Designing a nanobody against a PqqD family protein

The target was a PqqD family protein from Algihabitans albus, possibly a single domain of it. The binding site spanned helices, strands and connecting loops, and mixed nonpolar with charged side chains.

Target sequence: MKGRPRYVRNPEVVLTTVGGQFVLVLEAGARSYSLDPIASGIWRLLETPACSAEIFEALADAFPDEPPDQIAEDSAAVLGDLMAAGLVREA

The binder was a nanobody of 118 residues, numbered sequentially along the chain rather than by an antibody scheme.

Starting sequence: QVQLVESGGGLVQAGGSLRLSCAASRSDFSIYQMGWYRQAPGKQRELVADIVGGVITHYADSVKGRFTIARDNAKNTAYLQMNSLKPEDTAVYYCNAKIGINSRDSLWGQGTQVTVSS

Structure prediction before any mutation:
């Protein structure tokens, strides 16, 4: 029985700095995504494939003074945005 | 107005160590991400290491195993322990911080020079 889906970075994506902001850029330059701390955390965690539960737990641990339910909600929204933009995909 | 103040730079022999510190001028707010970038003459500024929250770390390939980033959350301070320094590590090191969990903007320090002589 397969478990929860695992997520991976799109290997064509490059992290760079534009105007003092961290930006993920897809190779063609047609899409870009500015990183806030939640998105940065997701991107770093996906150096190794991970499922959403692992990602949300790690981010809640990273921000212990923030409400855990709020972190989970924000992280799910950001993960969804990264997926929709083609920057992250299911393994 | 918040400023980031770097310290700990200087001149060191190859194989030596330095510890950089980056402290926010105020501590009445949370910092959600801190890190170091470096810029050598004629080159673009590059990421060296960062830490998201207190625990999610990342290192450039060129420094893995030699540098360690850590935070003291109570002091809004980050540290970069730099071991086994090489001449190619010579650069101005800039501290970076994000003070909003949903903020794309960063604060930058003024930089501290690290010079590694052979």
């Amino acid at each position: 029985m397969k478990g929860r889906p695992r997520y991976v970075r799109n290997p064509e994506v490059v992290l760079t700095t534009v105007g003092g902001q961290f930006v993920l850029v897809l190779e063609a330059g047609a899409r870009s995504y500015s990183l806030d701390p939640i998105a940065s955390g997701i991107w770093r965690l996906l150096e190794t494939p991970a499922c959403s539960a692992e990602i949300f737990e790690a981010l809640a641990d990273a921000f212990p003074d923030e409400p855990p339910d709020q972190i989970a909600e924000d992280s799910a929204a950001v993960l969804g945005d990264l997926m929709a933009a083609g920057l992250v995909r299911e393994a | 107005q918040v400023q980031l103040v770097e310290s700990g730079g200087g001149l060191v022999q190859a194989g030596g160590s330095l510890r950089l510190s980056c402290a926010a001028s105020r501590s009445d707010f949370s910092i959600y991400q801190m890190g170091w970038y470096r810029q050598a003459p004629g080159k673009q500024r590059e990421l060296v290491a960062d830490i998201v929250g207190g625990v999610i770390t990342h290192y450039a390939d060129s420094v893995k195993g030699r540098f360690t980033i850590a935070r003291d959350n109570a002091k809004n301070t980050a540290y970069l322990q730099m071991n086994s320094l090489k001449p190619e590590d010579t650069a101005v090191y800039y501290c970076n911080a994000k003070i909003g969990i949903n903020s794309r903007d960063s604060l930058w320090g003024q930089g501290t020079q690290v010079t590694v002589s052979s």

All structures and outcomes here were model predictions, not experimental measurements. Each step mutated the current lead, initially the starting design, and was compared with it.

1. With D50->Q/I56->N in CDR2, the binder was predicted to bind far worse. Its D50 had formed a salt bridge with target R44, while I56 had rested against target R44, L45 and A62. The variant could not be placed reliably. Removing a charge and making a nonpolar contact polar could both have hurt.

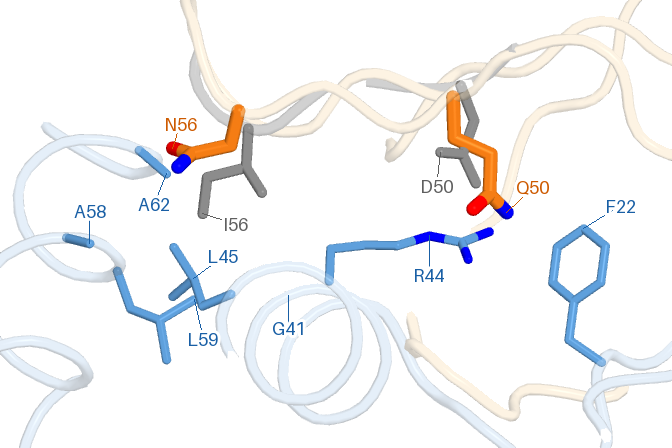
D50->Q/I56->N laid onto the earlier pose near target R44, L45 and A62, with old side chains gray, new ones orange and target residues blue. Throughout, dashed lines are the polar contacts of just the one model drawn; only those that persist from model to model count as bonds in the text.

2. When K98->A was introduced in CDR3, the computed verdict was impaired binding. Lysine had lain against target F22 and P37, whereas alanine reached only P37. So small a side chain may have left space unfilled.

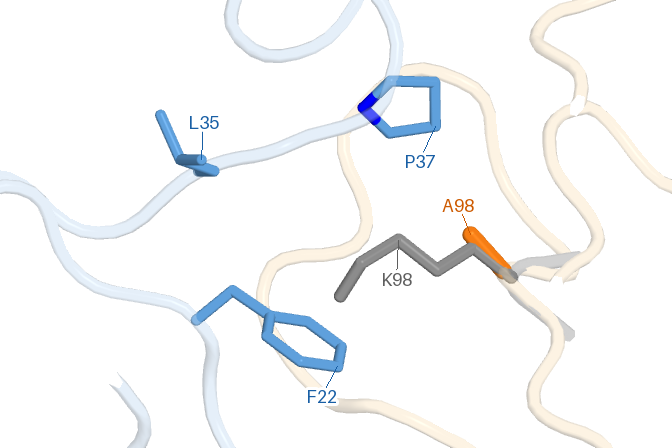
K98->A beside target F22, L35 and P37.

3. The D50->N/S103->R change, in CDR2 and CDR3, sharply decreased predicted affinity, and no dependable pose emerged. Asparagine removed the charge that had paired with target R44, while arginine added bulk where serine had only grazed target L35, D36 and P37. The two effects could not be separated.

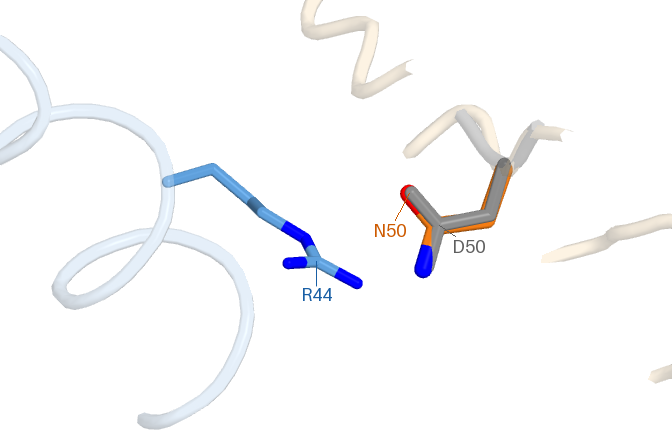
D50->N laid onto the earlier pose beside target R44.

4. The modelled interaction between the target and the S106->K variant suffered greatly. This CDR3 serine had lightly brushed target G20 and F22, and with lysine the binding mode became uncertain. A long, charged side chain may have fitted poorly there, though such faint contacts explained little.

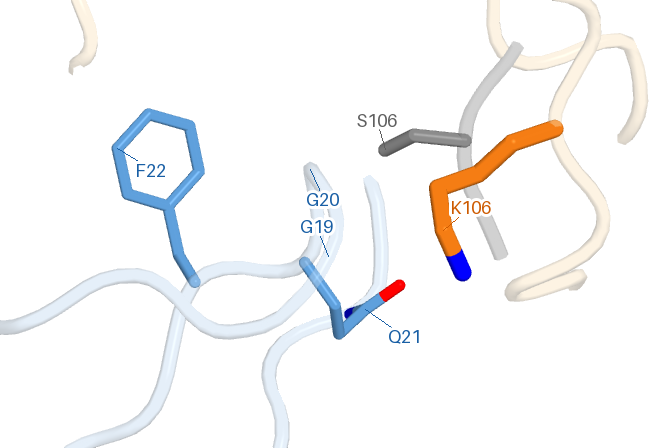
S106->K near target G19, G20, Q21 and F22.

5. Calculations indicated that Y32->L in CDR1 strongly disfavored complex formation. Tyrosine had touched target P37, F63 and E66, and hydrogen-bonded to E66. Leucine kept P37 and F63 but lost E66, suggesting that the position needed the reach and hydroxyl of tyrosine as well as nonpolar surface.

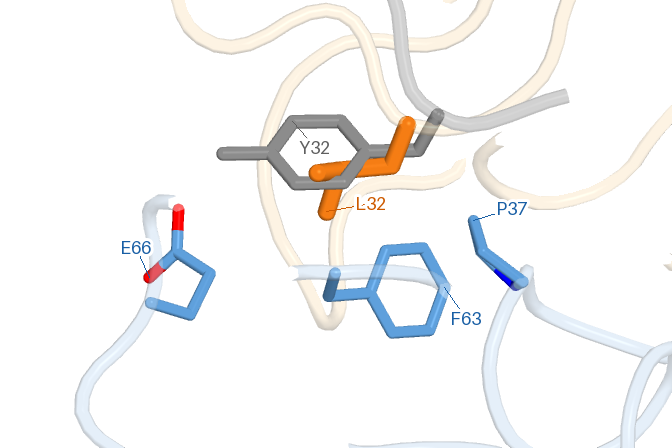
Y32->L among target P37, F63 and E66.

6. Against the current lead, V55->S/I99->L likely lost on binding, by a wide predicted margin. V55 in CDR2 had leaned on target A62, while I99 in CDR3 had made no consistent contact. The variant had no trustworthy pose, and either a lost contact or an altered loop shape could have been responsible.

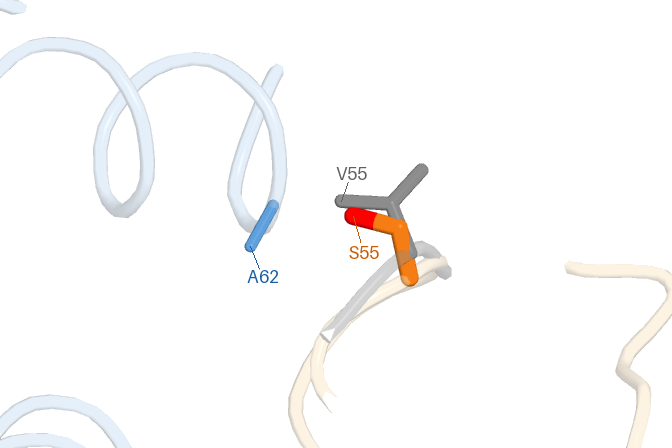
V55->S beside target A62.

7. With K98->H/N102->R in CDR3, the binder was predicted to bind better. Histidine retained target P37 but gave up F22. Where asparagine had merely skimmed the surface, arginine lay along target I38 and formed salt bridges with D36 and D74. Binder S106 also gained a hydrogen bond to the backbone of target G20. Matching a positive charge to this acidic patch was a plausible explanation, although neither mutation was tested alone. Both entered the current lead.

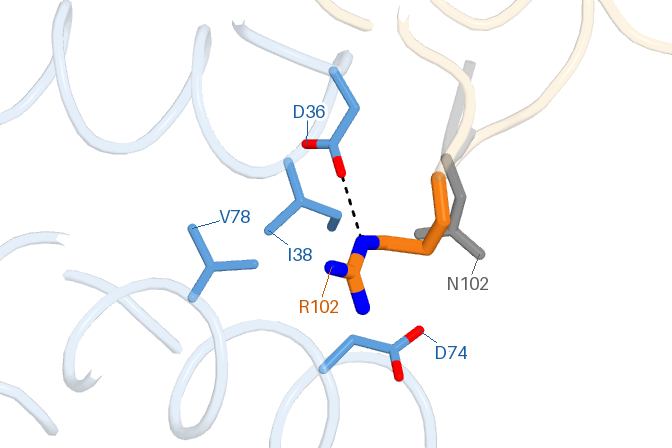
N102->R near target D36, I38, D74 and V78.

8. When R102->E was introduced, the computed verdict was severe impairment. Arginine had paired with target D36 and D74, and glutamate yielded no reliable complex. An acid facing these acids was presumably repelled, which supported the charge-matching interpretation.

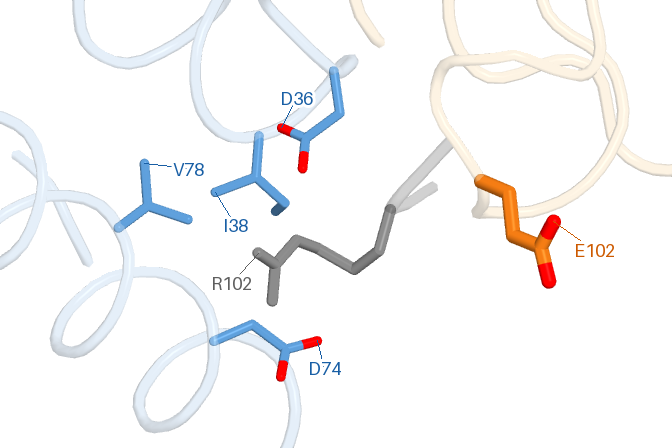
R102->E laid onto the earlier pose near target D36, I38, D74 and V78.

9. The F29->S/I56->L change increased predicted affinity. Position 29 in CDR1 had no persistent target contact before or after. At 56, leucine kept target L45, exchanged packing against R44 and A62 for G41, and made a backbone hydrogen bond with R44. Moving the side-chain branch outward may have eased the fit, but credit could not be assigned to either mutation.

The framework contacts changed too: binder Y37 left target F22 for G20, hydrogen-bonding to its backbone, and binder L47 met target T17. Binder Q33 lost its hydrogen bond to target S40, and binder V52 its contact with G41. Both mutations were carried forward.

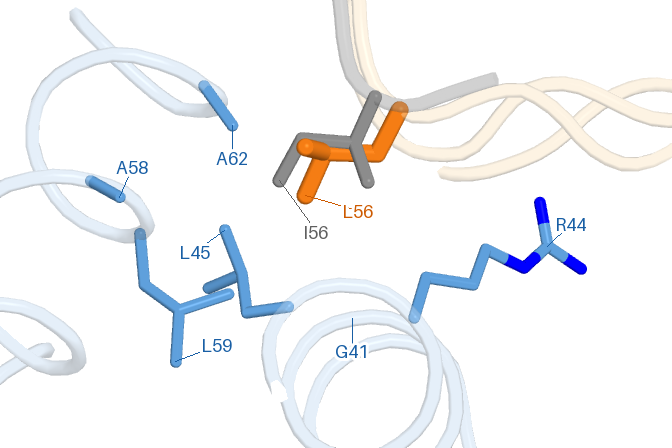
I56->L near target G41, R44, L45 and A62.

10. The modelled interaction with the N96->Y variant suffered badly. This CDR3 asparagine had been in marginal contact with target G20, and tyrosine only grazed F22. Elsewhere, binder D50 and R102 lost packing against target R44 and D74, respectively, and binder K75 lost a hydrogen bond to the backbone of target A62. The large ring may have disturbed how the whole nanobody sat.

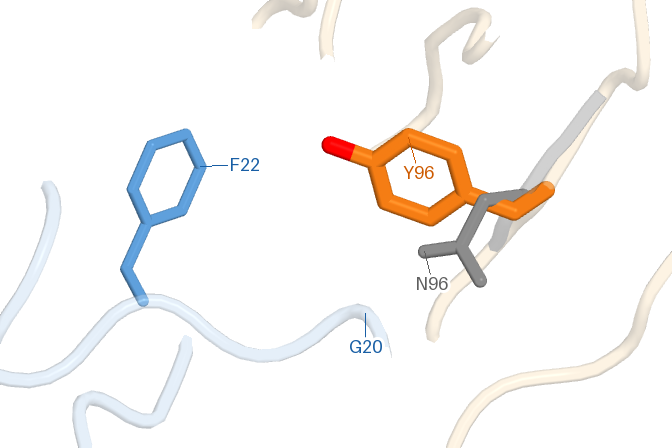
N96->Y beside target G20 and F22.

11. Calculations indicated that V55->S favored complex formation. Valine by now had no lasting target contact, and serine only brushed target A62. However, neighboring binder G54 gained a backbone-to-backbone hydrogen bond with A62 as K75 lost its own, and binder H98 bonded to the backbone of target G20. The smaller residue may have let CDR2 settle closer. It joined the current lead, suggesting that the loss in step 6 arose from I99->L or from the earlier background.

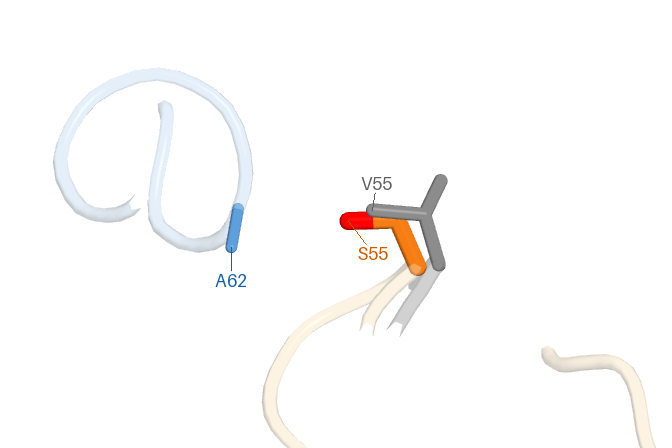
V55->S next to target A62.

12. Against the current lead, V52->N in CDR2 was expected to lose heavily on binding. Valine had nestled against target F63. Asparagine instead touched target R44 and hydrogen-bonded to the backbone of P37. Binder I101 gained a backbone bond with target I38, while binder Q33 lost P37. The new hydrogen bonds apparently did not repay the lost nonpolar contact.

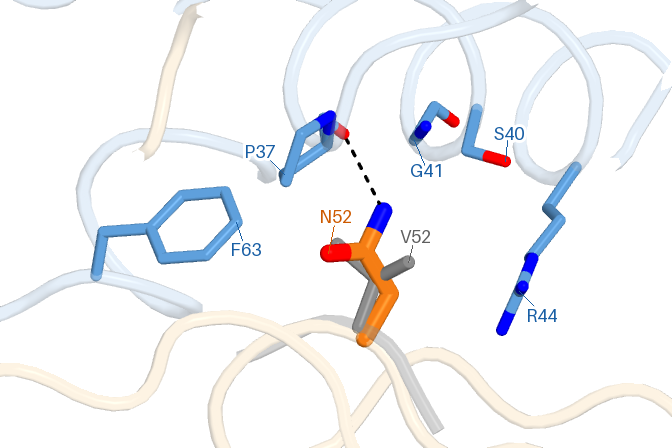
V52->N among target P37, R44 and F63.

13. With D50->G/L56->T, the binder was predicted to bind much worse, and its position became uncertain. Aspartate had touched target F22 and held R44 through a salt bridge and a backbone hydrogen bond. Leucine had covered target G41, L45 and A62. As in step 1, both the acid and the nonpolar side chain were removed, so their contributions remained entangled.

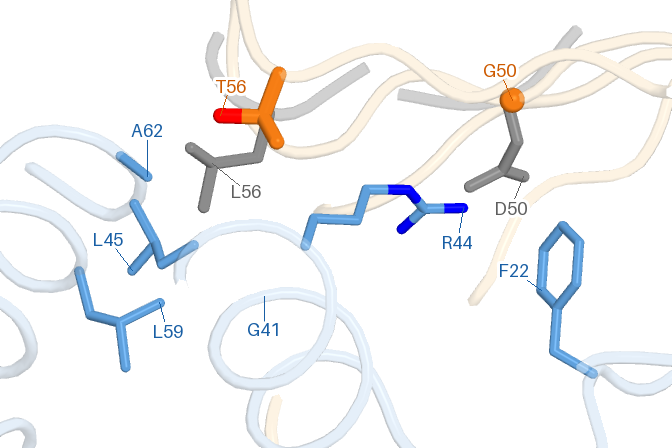
D50->G/L56->T near target F22, G41, R44, L45 and A62.

14. When Q33->V/G100->R was introduced, in CDR1 and CDR3, the computed verdict was a large impairment. Valine touched target P37 as glutamine had, and arginine, like glycine, only skimmed it, so local contacts explained little. Farther away, binder Y37 moved from target G20 to F22, L47 lost target T17, and V52 gained target S40 and G41. This partly reversed the rearrangement of step 9.

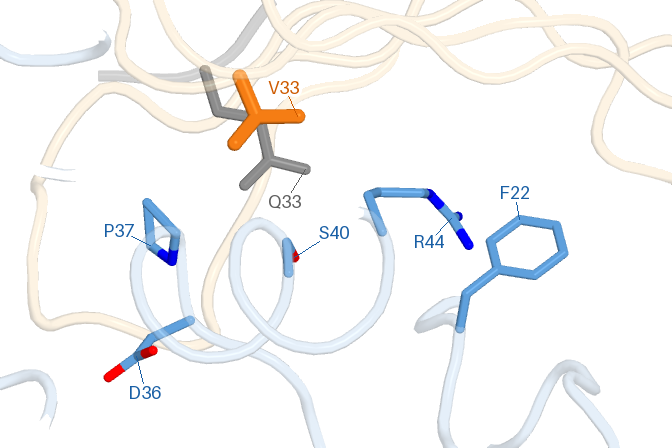
Q33->V near target F22, P37 and S40.

15. The D50->V change greatly decreased predicted affinity. Valine preserved the contact with target F22 but lost every link to R44. Binder L56 and H58 also let go of R44, and a new backbone hydrogen bond between binder T57 and R44 did not appear to compensate. This single mutation showed the importance of position 50, probably as a partner for the arginine.

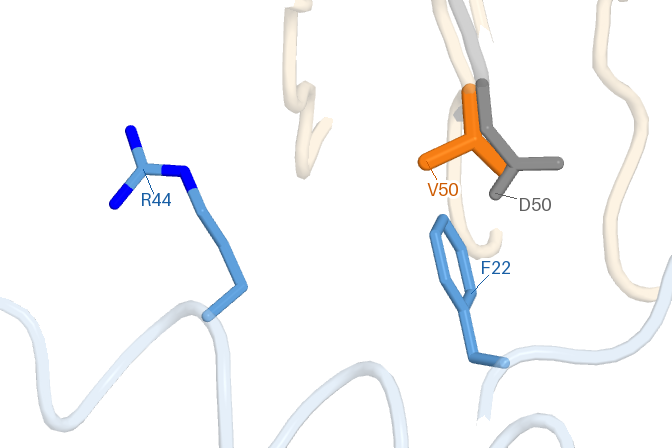
D50->V beside target F22 and R44.

16. The modelled interaction with the D50->N variant also suffered greatly. Asparagine kept target F22 but not R44, and binder L56 again lost its backbone hydrogen bond with R44. Because asparagine closely resembles aspartate in shape, the result pointed to the negative charge itself, consistent with every other replacement at 50.

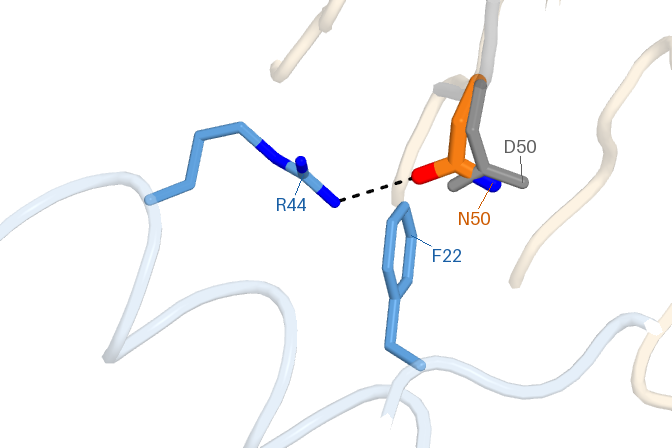
D50->N beside target F22 and R44.

17. Calculations indicated that L56->W/H98->S strongly disfavored complex formation. Tryptophan spread across target G41, R44, A58, L59 and A62 but left L45. Serine touched target P37 and lacked the histidine's hydrogen bond to G20. Despite some gains elsewhere, binder D50 and H58 lost packing against target R44, and G54 lost its bond with target A62. The bulky ring may have displaced CDR2, or a small residue at 98 may have been costly, as in step 2.

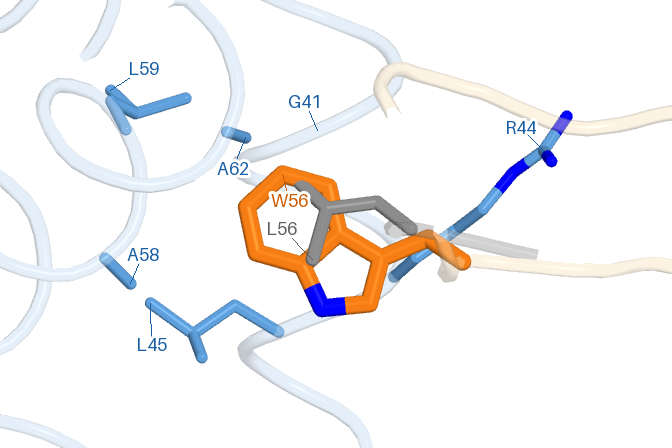
L56->W near target G41, R44, L45, A58, L59 and A62.

18. Against the current lead, T57->E in CDR2 likely tied on predicted binding. Both residues made only glancing contact with target R44, and binder V52 gained a contact with target S40. No new salt bridge formed, so mere proximity to the arginine seemed insufficient. The mutation was not kept.

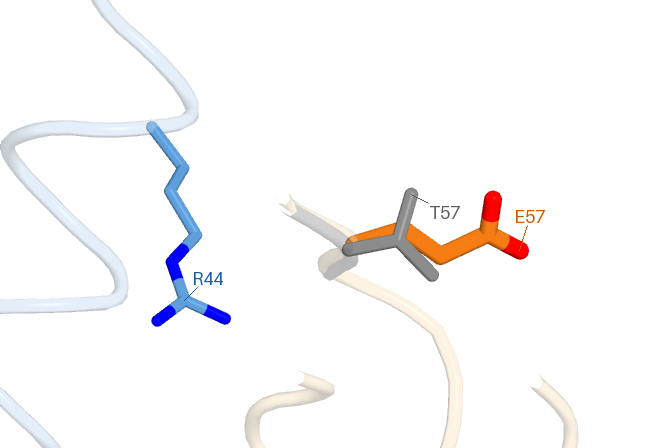
T57->E near target R44.

19. With Q33->Y/G54->M, in CDR1 and CDR2, the binder was predicted to bind far worse. Tyrosine touched target F22 in place of P37. Methionine kept the backbone bond with target A62 and added a contact with P64. As in step 14, binder Y37 and L47 lost target G20 and T17 while V52 gained target S40 and G41. Both variants altered Q33, hinting that it helped seat the framework, but neither isolated it.

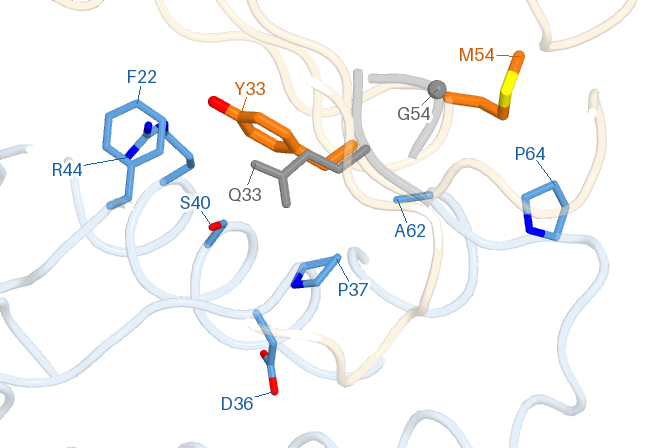
Q33->Y/G54->M near target F22, P37, A62 and P64.

The best design came from step 11 and carried F29->S/V55->S/I56->L/K98->H/N102->R. It was predicted to bind far better than the start, with a confidently modelled interface.

Final sequence: QVQLVESGGGLVQAGGSLRLSCAASRSDSSIYQMGWYRQAPGKQRELVADIVGGSLTHYADSVKGRFTIARDNAKNTAYLQMNSLKPEDTAVYYCNAHIGIRSRDSLWGQGTQVTVSS

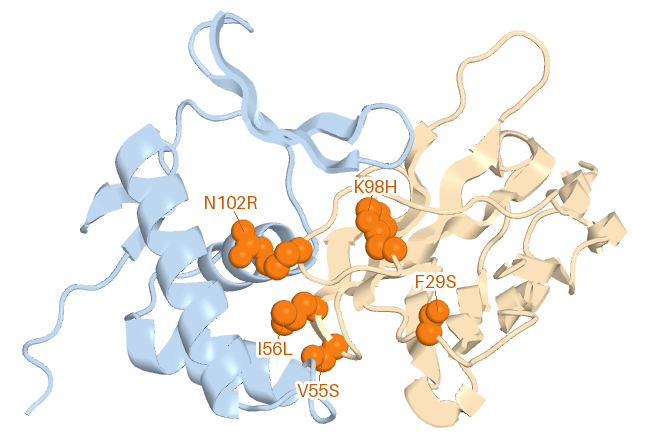
The final complex, with the target pale blue, the binder pale orange and side chains differing from the start as orange spheres.

Overall, the predictions favored complementary charges: aspartate at binder position 50 against target R44, and arginine at 102 against the acidic patch of target D36 and D74, with the D36 salt bridge persisting in the final model. They favored tyrosine at 32 to reach target E66, valine at 52 against target F63, and a medium-sized nonpolar residue at 56 over target G41 and L45. Small serine at 55 suited the approach to target A62. Histidine at 98 and framework Y37 bonded to the backbone of target G20, and glutamine at 33 appeared worth preserving.

The predictions disfavored neutralizing position 50, reversing the charge at 102, making 52 polar, replacing Y32 with leucine, shrinking 98, or introducing tyrosine at 96 or lysine at 106. Added contacts often accompanied weaker predicted binding when established ones were lost, above all those around target R44 and G20.